# Swap by swap: a minibinder for a glucose PTS IIA component

The target is the PTS system glucose subfamily IIA component from Mycobacteriales.

Target sequence: MFGHKKTQLIAPVSGQIIPLSEVPDPTFAQGTVGYGFGVKTSGESVVSPVEGEIIMMFRTAHAFTVRTDSGVEVLVHVGIDTGKLDGEGFEAIAVRGDKVEAGAPVVRLNNLADLEAKVPSMITVVVVTNAKKVEPGELHLDASFGDPVLELK

Starting binder: MSLAQEIIRELIDEFGAGFLVHMRESGIEVEYDFDEEEVEKVIKFLERLLERARKAGSKEAIEMLEYALRVMRKRLEEYRAAQ

Folding the sequences together gives this model.
């Protein structure tokens, strides 16, 4: 009855929240990877959107996945086509196996303006990749960095 | 959803978010933390999917899977050479 409150995704980076359908990558925008939201990245600190364990950190540090105690898996992908940078401009603060709180630092960018010049977009994508485990709830497009954006049921 | 997108979904379902796929210039992003045994399993799964894509005549799915197989087979060779 009262245990429902901890299944929220916070905004993992500074910037305006956008619907997933507005992300400039068809695979993300069409929901192929899962459901979620985008952030028009305006900061250089990327945090975990949820409490859990880092189960995947790409060697290039542009993306990572956090798994909650209940088994929900959330991918954070910083920018579009940023894997092609081979880690340039990305620093992993957390590694696979680390336990993180919501809001714990995971990735640092250096330098956002340089990154924006090299890729189509620095929009950050946040998606629940095992959507069959949990359904999306309310989406808060007016949320700020660190605020709840998407409830999970 | 195109066959290529269905295949991306199946890869994520089977092996987790380590398969992050872009259909544009970057192609498939493949997680490199797989150990040798996992790489072998991924290759077999990709081969089965490629057969399905060829039977369907999906050029997009074929190109995506052939790229993914090249990446994974190279990784397997690296593991075997390192031992």
């Amino acid at each position: 009855m009262f245990g429902h409150k901890k299944t929220q995704l916070i905004a993992p980076v500074s910037g305006q929240i956008i619907p997933l359908s507005e992300v400039p990558d068809p695979t993300f925008a069409q929901g192929t990877v899962g459901y979620g939201f985008g952030v028009k990245t305006s900061g250089e600190s990327v945090v975990s959107p949820v409490e859990g364990e880092i189960i995947m950190m790409f060697r290039t540090a542009h993306a990572f996945t956090v798994r909650t105690d209940s088994g929900v898996e959330v991918l954070v992908h910083v920018g579009i086509d940023t894997g092609k940078l081979d880690g340039e401009g990305f620093e992993a603060i957390a590694v696979r196996g680390d336990k993180v709180e919501a809001g714990a630092p995971v990735v640092r960018l250096n330098n956002l303006a340089d990154l924006e010049a090299k890729v189509p977009s620095m929009i950050t994508v946040v998606v629940v990749t095992n959507a069959k485990k949990v359904e999306p709830g309310e989406l808060h497009l007016d949320a700020s960095f660190g605020d709840p954006v998407l409830e999970l049921k | 959803m195109s066959l290529a997108q269905e295949i991306i979904r199946e890869l994520i379902d089977e092996f987790g978010a380590g398969f992050l796929v872009h259909m544009r210039e970057s192609g498939i992003e493949v997680e490199y933390d797989f150990d040798e045994e996992e790489v072998e399993k991924v290759i077999k799964f990709l081969e089965r999917l490629l057969e399905r894509a060829r039977k369907a005549g999906s050029k997009e799915a074929i190109e995506m899977l052939e790229y993914a197989l090249r990446v994974m087979r190279k990784r397997l060779e690296e593991y075997r050479a390192a031992q």

Every structure and binding effect here comes from computation rather than measurement.

## Step 1: I8K and L20N

Q: Would I8K with L20N make the binder better?

A: Probably not; it looks far worse than the parent, the best design so far. The binder's Ile8, in helix 1, rests on target Thr32, and its Leu20, in strand 1, on target Leu75. The variant has no reliable predicted placement, perhaps because charged and polar groups replace both greasy contacts.

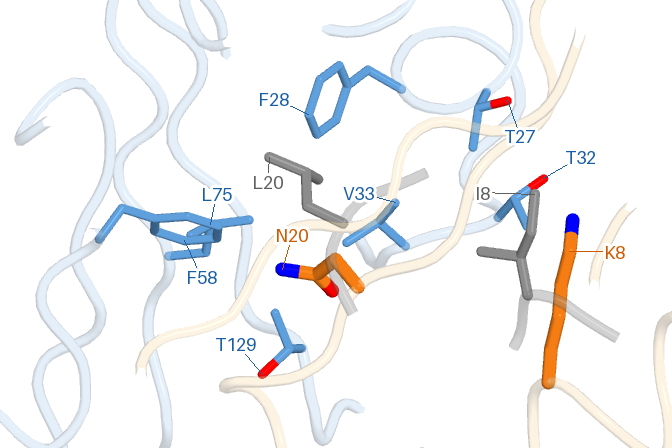
L20N and I8K, with old side chains gray, new ones orange, and target residues, including Thr32 and Leu75, blue. Dashes in these pictures mark polar contacts in a single prediction; the text goes by what most predictions agree on, which may be fewer bonds.

## Step 2: Q5R, G18T, Y32F and V42S

Q: Is this variant worth synthesizing for tighter binding?

A: No, it is predicted to bind far worse. In the parent, Gln5 hydrogen-bonds to target Gln30, Gly18 grazes target Met56 and Phe58, Tyr32 leans on target Arg59, and Val42 has no steady partner. No convincing complex forms, and no single swap can be blamed.

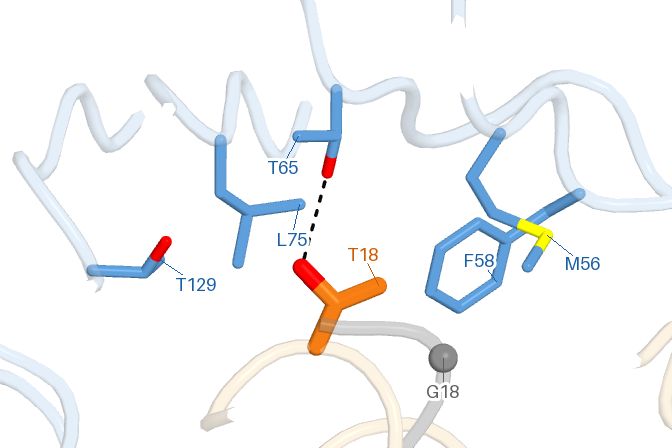
G18T with target Met56, Phe58 and Leu75.

## Step 3: D33E

Q: Does D33E make this a weaker binder?

A: Not weaker, just about equivalent in the prediction. The binder's loop residue Asp33 only brushes target Met57 and Arg96, and the longer glutamate finds no lasting contact. The binder shifts, and its Glu25 gains a hydrogen bond to the backbone of target Gly83, without evident benefit. The parent stays.

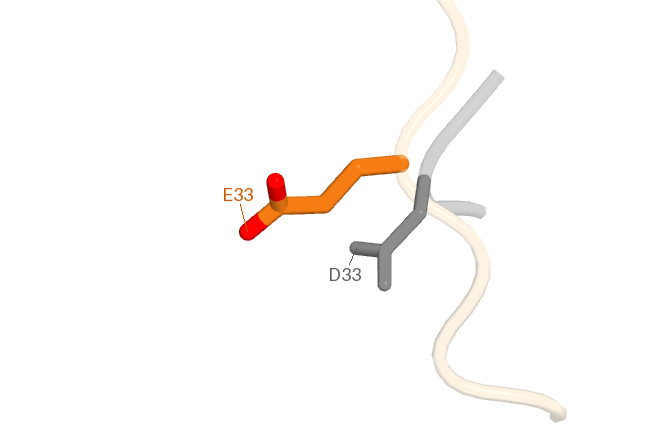
D33E, with the old binder laid onto the new pose.

## Step 4: L20K

Q: How would binding shift if the binder took on L20K?

A: It is predicted to weaken. Binder Leu20 sits against target Leu75, whereas the lysine variant cannot be placed with confidence. Burying a charge against a nonpolar surface is costly, which may explain the loss.

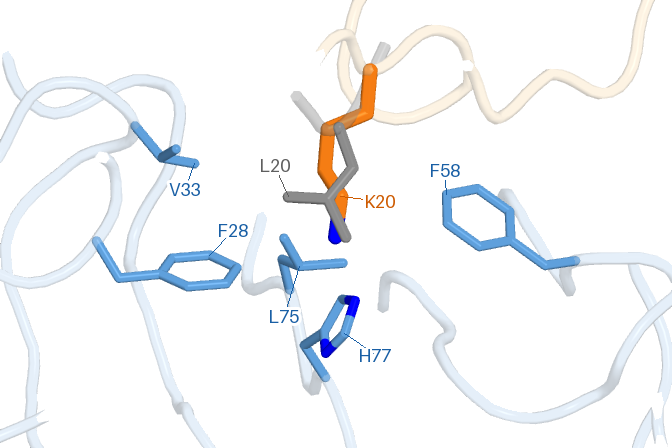
L20K with target Phe28, Val33, Phe58 and Leu75.

## Step 5: S2T

Q: Suppose someone swapped in S2T. Would that be an upgrade?

A: Yes, a large predicted upgrade, and this becomes the parent. Neither serine nor threonine steadily touches the target from this N-terminal loop. The binder does shift, bringing its Ala17 against target Leu75 and its Glu29 into a salt bridge with target Lys84. Those contacts may help, but they do not explain how one added methyl group causes the move.

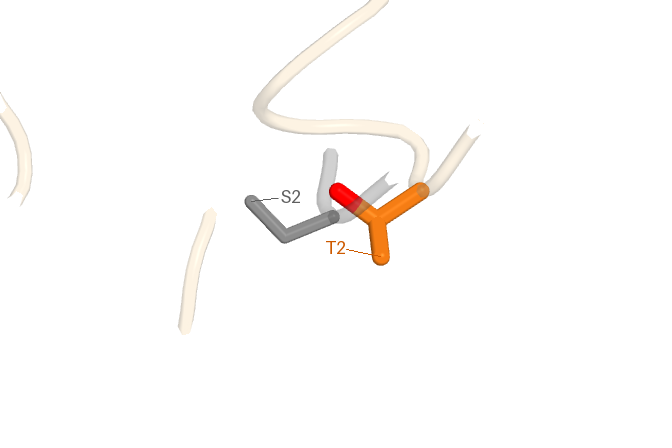
S2T, with no target residue close enough to draw.

## Step 6: Q5R and R24M

Q: Is binding diminished with Q5R and R24M?

A: Yes, predicted binding is greatly diminished. The parent's Gln5 hydrogen-bonds to target Gln30, while its Arg24, in strand 1, forms salt bridges with target Asp25 and Asp81. The variant finds no dependable fit. Methionine cannot pair with those acids, a plausible cost, though Q5R may also contribute.

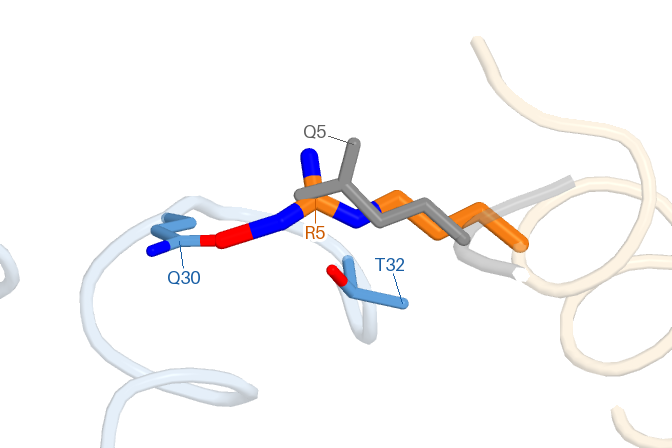
Q5R with target Gln30 and Thr32.

## Step 7: G18N and R24H

Q: Would G18N with R24H make the binder better?

A: Probably, yes; it is predicted to improve, and both swaps carry forward. Binder Asn18 packs against target Met56, which glycine only grazed. Binder His24 gives up arginine's salt bridges but still touches target Asp25 and hydrogen-bonds to Asp81. Meanwhile, binder Glu29 loses its salt bridge with target Lys84 and sits near the like charge of Asp25. The added packing may outweigh these costs, but neither swap is tested alone.

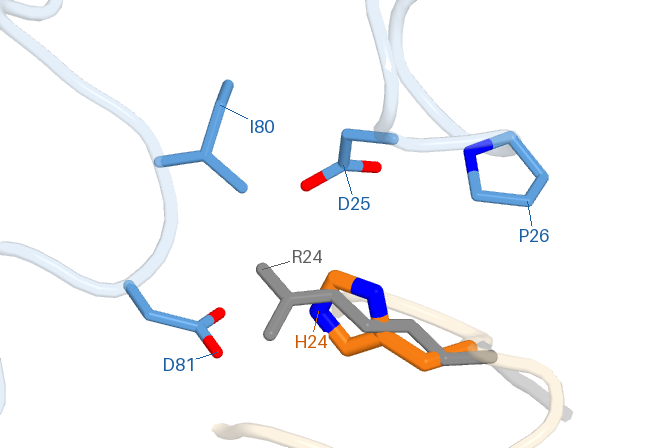
R24H with target Asp25, Pro26, Ile80 and Asp81.

## Step 8: Q5E, R9H, I12L and Y32V

Q: If the goal is tighter binding, is this combination worth making?

A: No, it is expected to bind far worse. Helix 1 of the parent uses Gln5 to reach target Gln30, Arg9 to hydrogen-bond to the target backbone at Thr32, Val33 and Thr129, and Ile12 to cover target Val33. Binder Tyr32 merely skims target Phe58. No trustworthy complex emerges, possibly because so much of the helix face changes together.

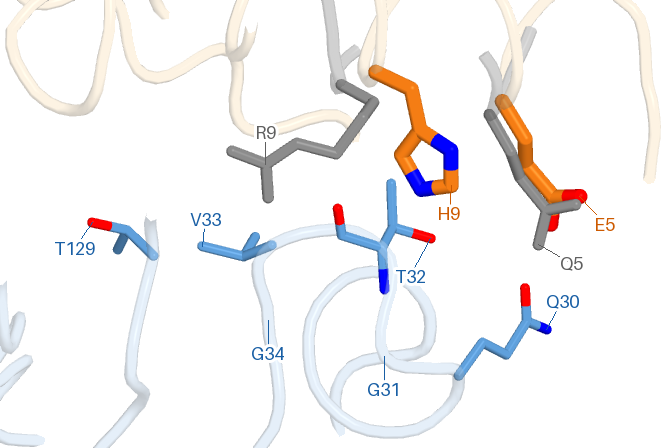
R9H and Q5E with target Gln30, Thr32, Val33 and Thr129.

## Step 9: H24D

Q: Might H24D make this a weaker binder?

A: Yes, a much weaker one by prediction. Binder His24 contacts target Asp25 and Asp81; aspartate leaves both and lies against target Lys84 as the binder shifts. Repulsion between acids is the likely cause. New hydrogen bonds from binder Glu29 to target His62 and His77 do not compensate.

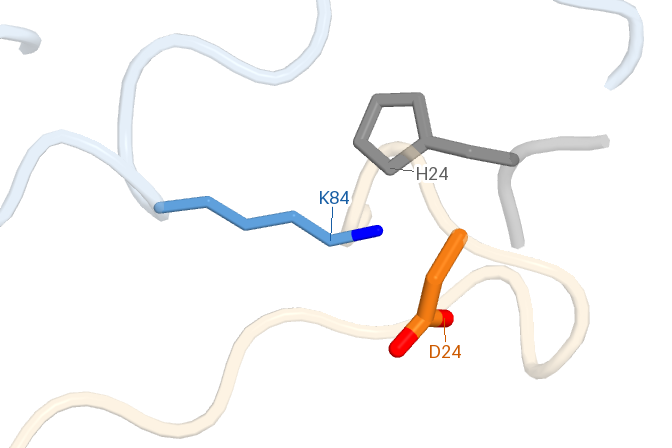
H24D with target Lys84, the old binder laid onto the new pose.

## Step 10: M1R, I8L, A17E and L20I

Q: How would binding respond to these four swaps?

A: It is expected to weaken sharply. Binder position 1 loses a glancing touch on target Thr32, and position 8 keeps Thr32 but loses Thr27. Binder Glu17 retains alanine's contact with target Leu75, adds Thr65 and hydrogen-bonds to Thr129, but approaches the like charge of Glu73. Binder Ile20 scarcely reaches target Leu75, where leucine packed. Repulsion and looser packing are both plausible culprits.

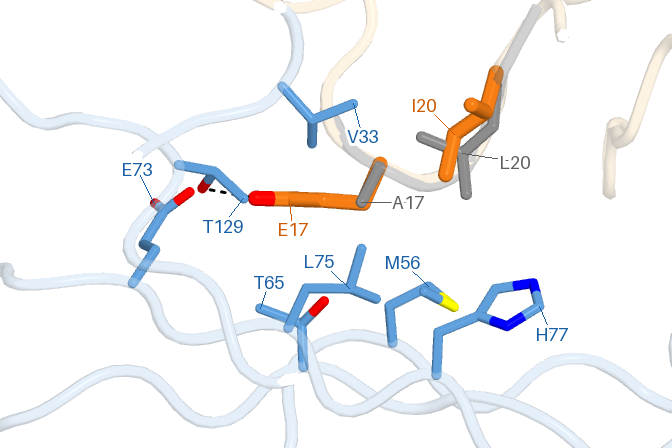
A17E and L20I with target Thr65, Glu73, Leu75 and Thr129.

## Step 11: A17L and L20M

Q: Suppose A17L and L20M went in. Would that be an upgrade?

A: No, a predicted downgrade. Both positions keep target Leu75, with Leu17 adding target Thr65 and Thr129, and Met20 adding target Phe58. Elsewhere, binder Ile8 leaves target Thr27, and binder Arg9 and His24 lose hydrogen bonds to target Thr32 and Asp81, respectively. Longer side chains here may gain local packing at the expense of the wider fit.

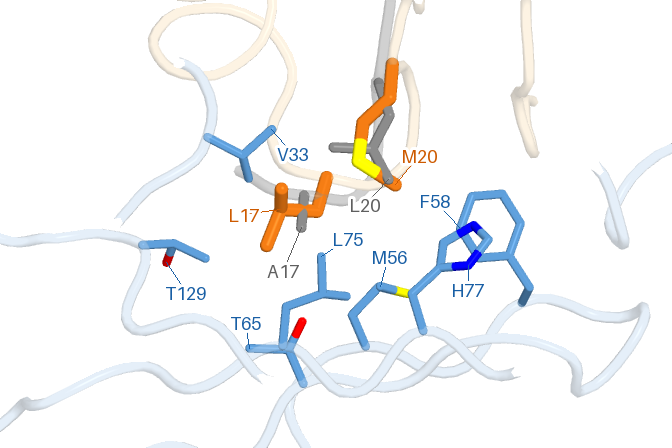
A17L and L20M with target Phe58, Thr65, Leu75 and Thr129.

## Step 12: H24R, E29R, D33E and R70E

Q: Is binding diminished in this variant?

A: No; predicted binding is enhanced, and all four swaps enter the parent. Restored binder Arg24 again forms salt bridges with target Asp25 and Asp81. In strand 2, binder Glu29 sat near those same acids; Arg29 instead pairs with Asp81 while still touching target Lys84.

Binder Asp33 by now touches target Phe58 and hydrogen-bonds to the backbone of Arg59. Glutamate keeps both contacts and adds a salt bridge to that arginine. Binder position 70, in helix 3, has no steady contact either way. Better charge matching probably helps, though the credit cannot be divided, and D33E alone made little difference in the starting design.

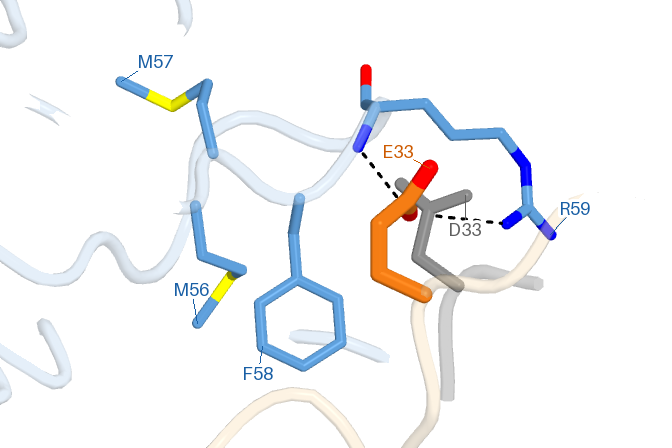
D33E with target Met56, Met57, Phe58 and Arg59.

## Step 13: I8G, I12G, L20F and E33Q

Q: Would these swaps make the binder better?

A: Probably not; it looks far worse, with no clear predicted binding position. Glycines remove the side chains resting on target Thr32 and Val33 and may loosen helix 1. Phenylalanine could crowd target Leu75, and glutamine cannot keep the salt bridge to target Arg59. Any of these might contribute.

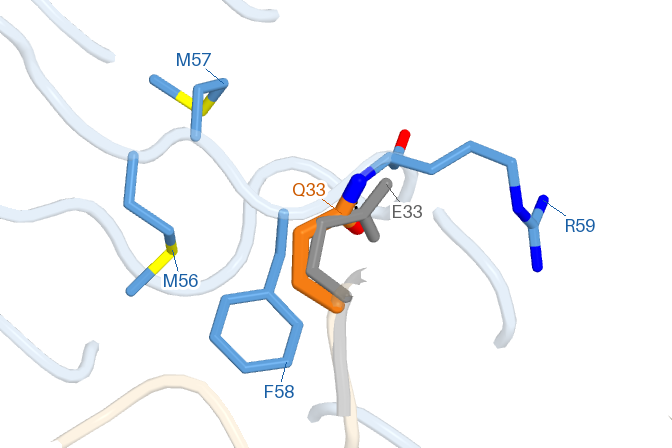
E33Q with target Met56, Met57, Phe58 and Arg59.

## Step 14: Q5M, I8L, R9Y and E31Q

Q: Is this variant worth synthesizing for a tighter grip?

A: No, its computed binding is far worse, and its placement is uncertain. The helix swaps alter the binder's links to target Gln30, Thr32, Val33 and Thr129. E31Q neutralizes a strand 2 residue that lies against target Phe58 and hydrogen-bonds to His62 and His77. Disturbing both regions may be too much.

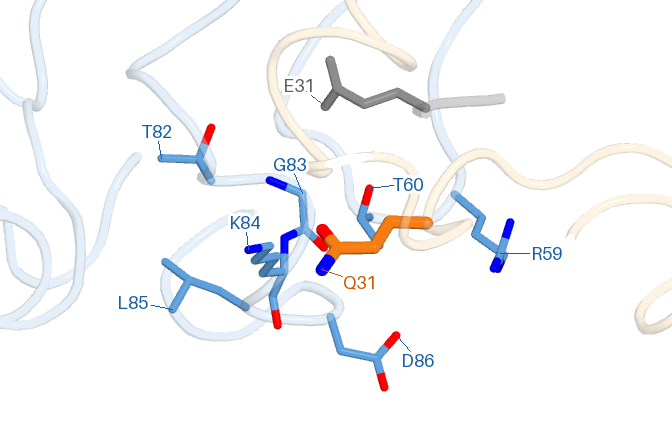
E31Q with target Arg59, Thr82 and Lys84, the variant laid onto the parent's pose.

## Step 15: R9K and D13G

Q: Do R9K and D13G make this a weaker binder?

A: Not weaker, just roughly equivalent as modelled, so the parent stays. Binder Lys9 rests on target Thr32 without arginine's hydrogen bonds to the backbone, and position 13 has no steady partner before or after. Binder Ile12 gains contact with target Thr129, and binder Glu33 with target Met56, perhaps offsetting the loss.

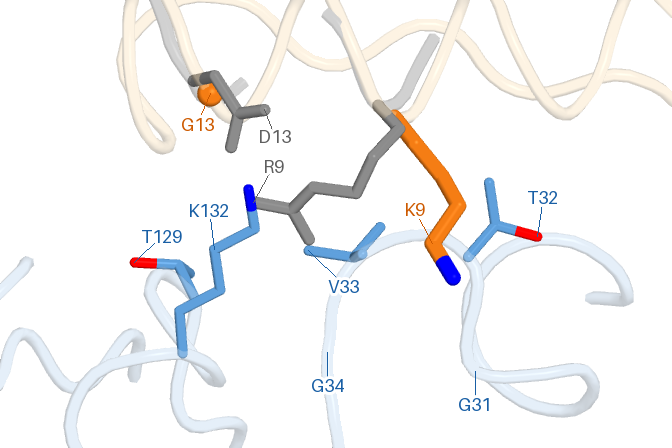
R9K and D13G with target Thr32, Val33, Thr129 and Lys132.

## Step 16: R9P

Q: How would binding shift with R9P?

A: It is predicted to weaken greatly, leaving no well-defined complex. Proline cannot replace arginine's hydrogen bonds to target Thr32, Val33 and Thr129. It also lacks the backbone NH that a helix relies on, so it probably distorts helix 1.

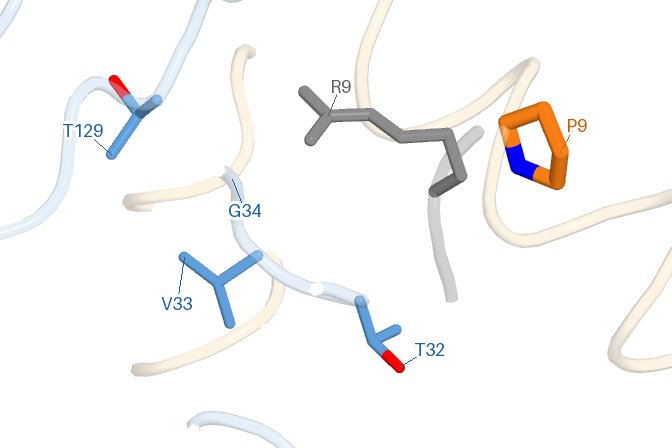
R9P with target Thr32, Val33, Gly34 and Thr129.

## Step 17: R9L

Q: Suppose someone swapped in R9L. Would that be an upgrade?

A: No, a predicted downgrade. Binder Leu9 touches target Thr32 but loses the hydrogen bonds, and new contacts from binder Ile12 and Leu20 to target Thr129 and Val33, respectively, do not rescue it. Lysine also lost those bonds yet held level alongside D13G, so a long, positive side chain may matter in itself.

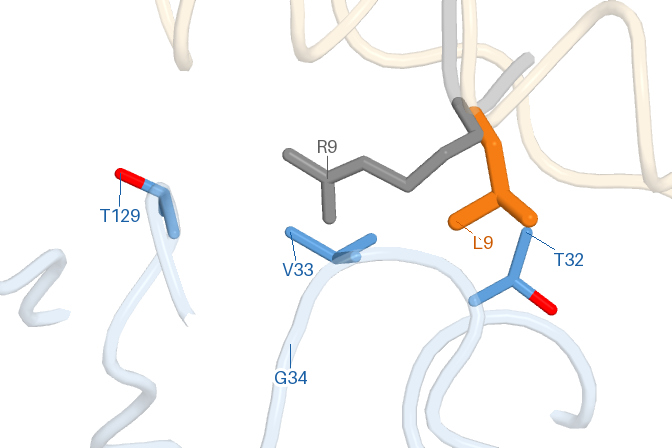
R9L with target Thr32, Val33, Gly34 and Thr129.

## The resulting design: S2T, G18N, E29R, D33E and R70E

The best design comes from step 12. It is predicted to bind far better than the start, with a confidently modelled interface. Binder position 24 has returned to its original arginine.

Final sequence: MTLAQEIIRELIDEFGANFLVHMRESGIRVEYEFDEEEVEKVIKFLERLLERARKAGSKEAIEMLEYALEVMRKRLEEYRAAQ

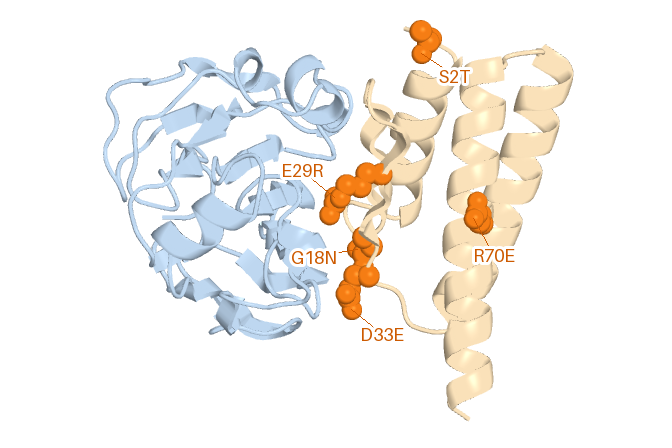
The final complex, with the target pale blue, the binder pale orange, and side chains that differ from the start as orange spheres.

## What this target wants

The predictions favor positive or hydrogen-bonding partners for target Asp25 and Asp81, supplied by binder His22, Arg24 and Arg29. They favor acids elsewhere: binder Glu31 meets target His62 and His77, and binder Glu33 pairs with target Arg59.

For packing, they favor binder Ala17 and Leu20 against target Leu75, with Asn18 on target Met56. Along helix 1, the favored design keeps polar Gln5, hydrophobic Ile8 and Ile12, and a long, positive residue at 9, facing the target's Gln30 to Val33 stretch. Many of these preferences rest on grouped swaps or modelled contacts alone. Binder Thr2 is also favored, despite lacking a steady contact.

The clearest things to avoid, by these predictions, are aspartate at binder position 24, lysine at 20, and proline or leucine at 9. Longer side chains at 17 and 20 together also look unfavorable, even when they add local contacts.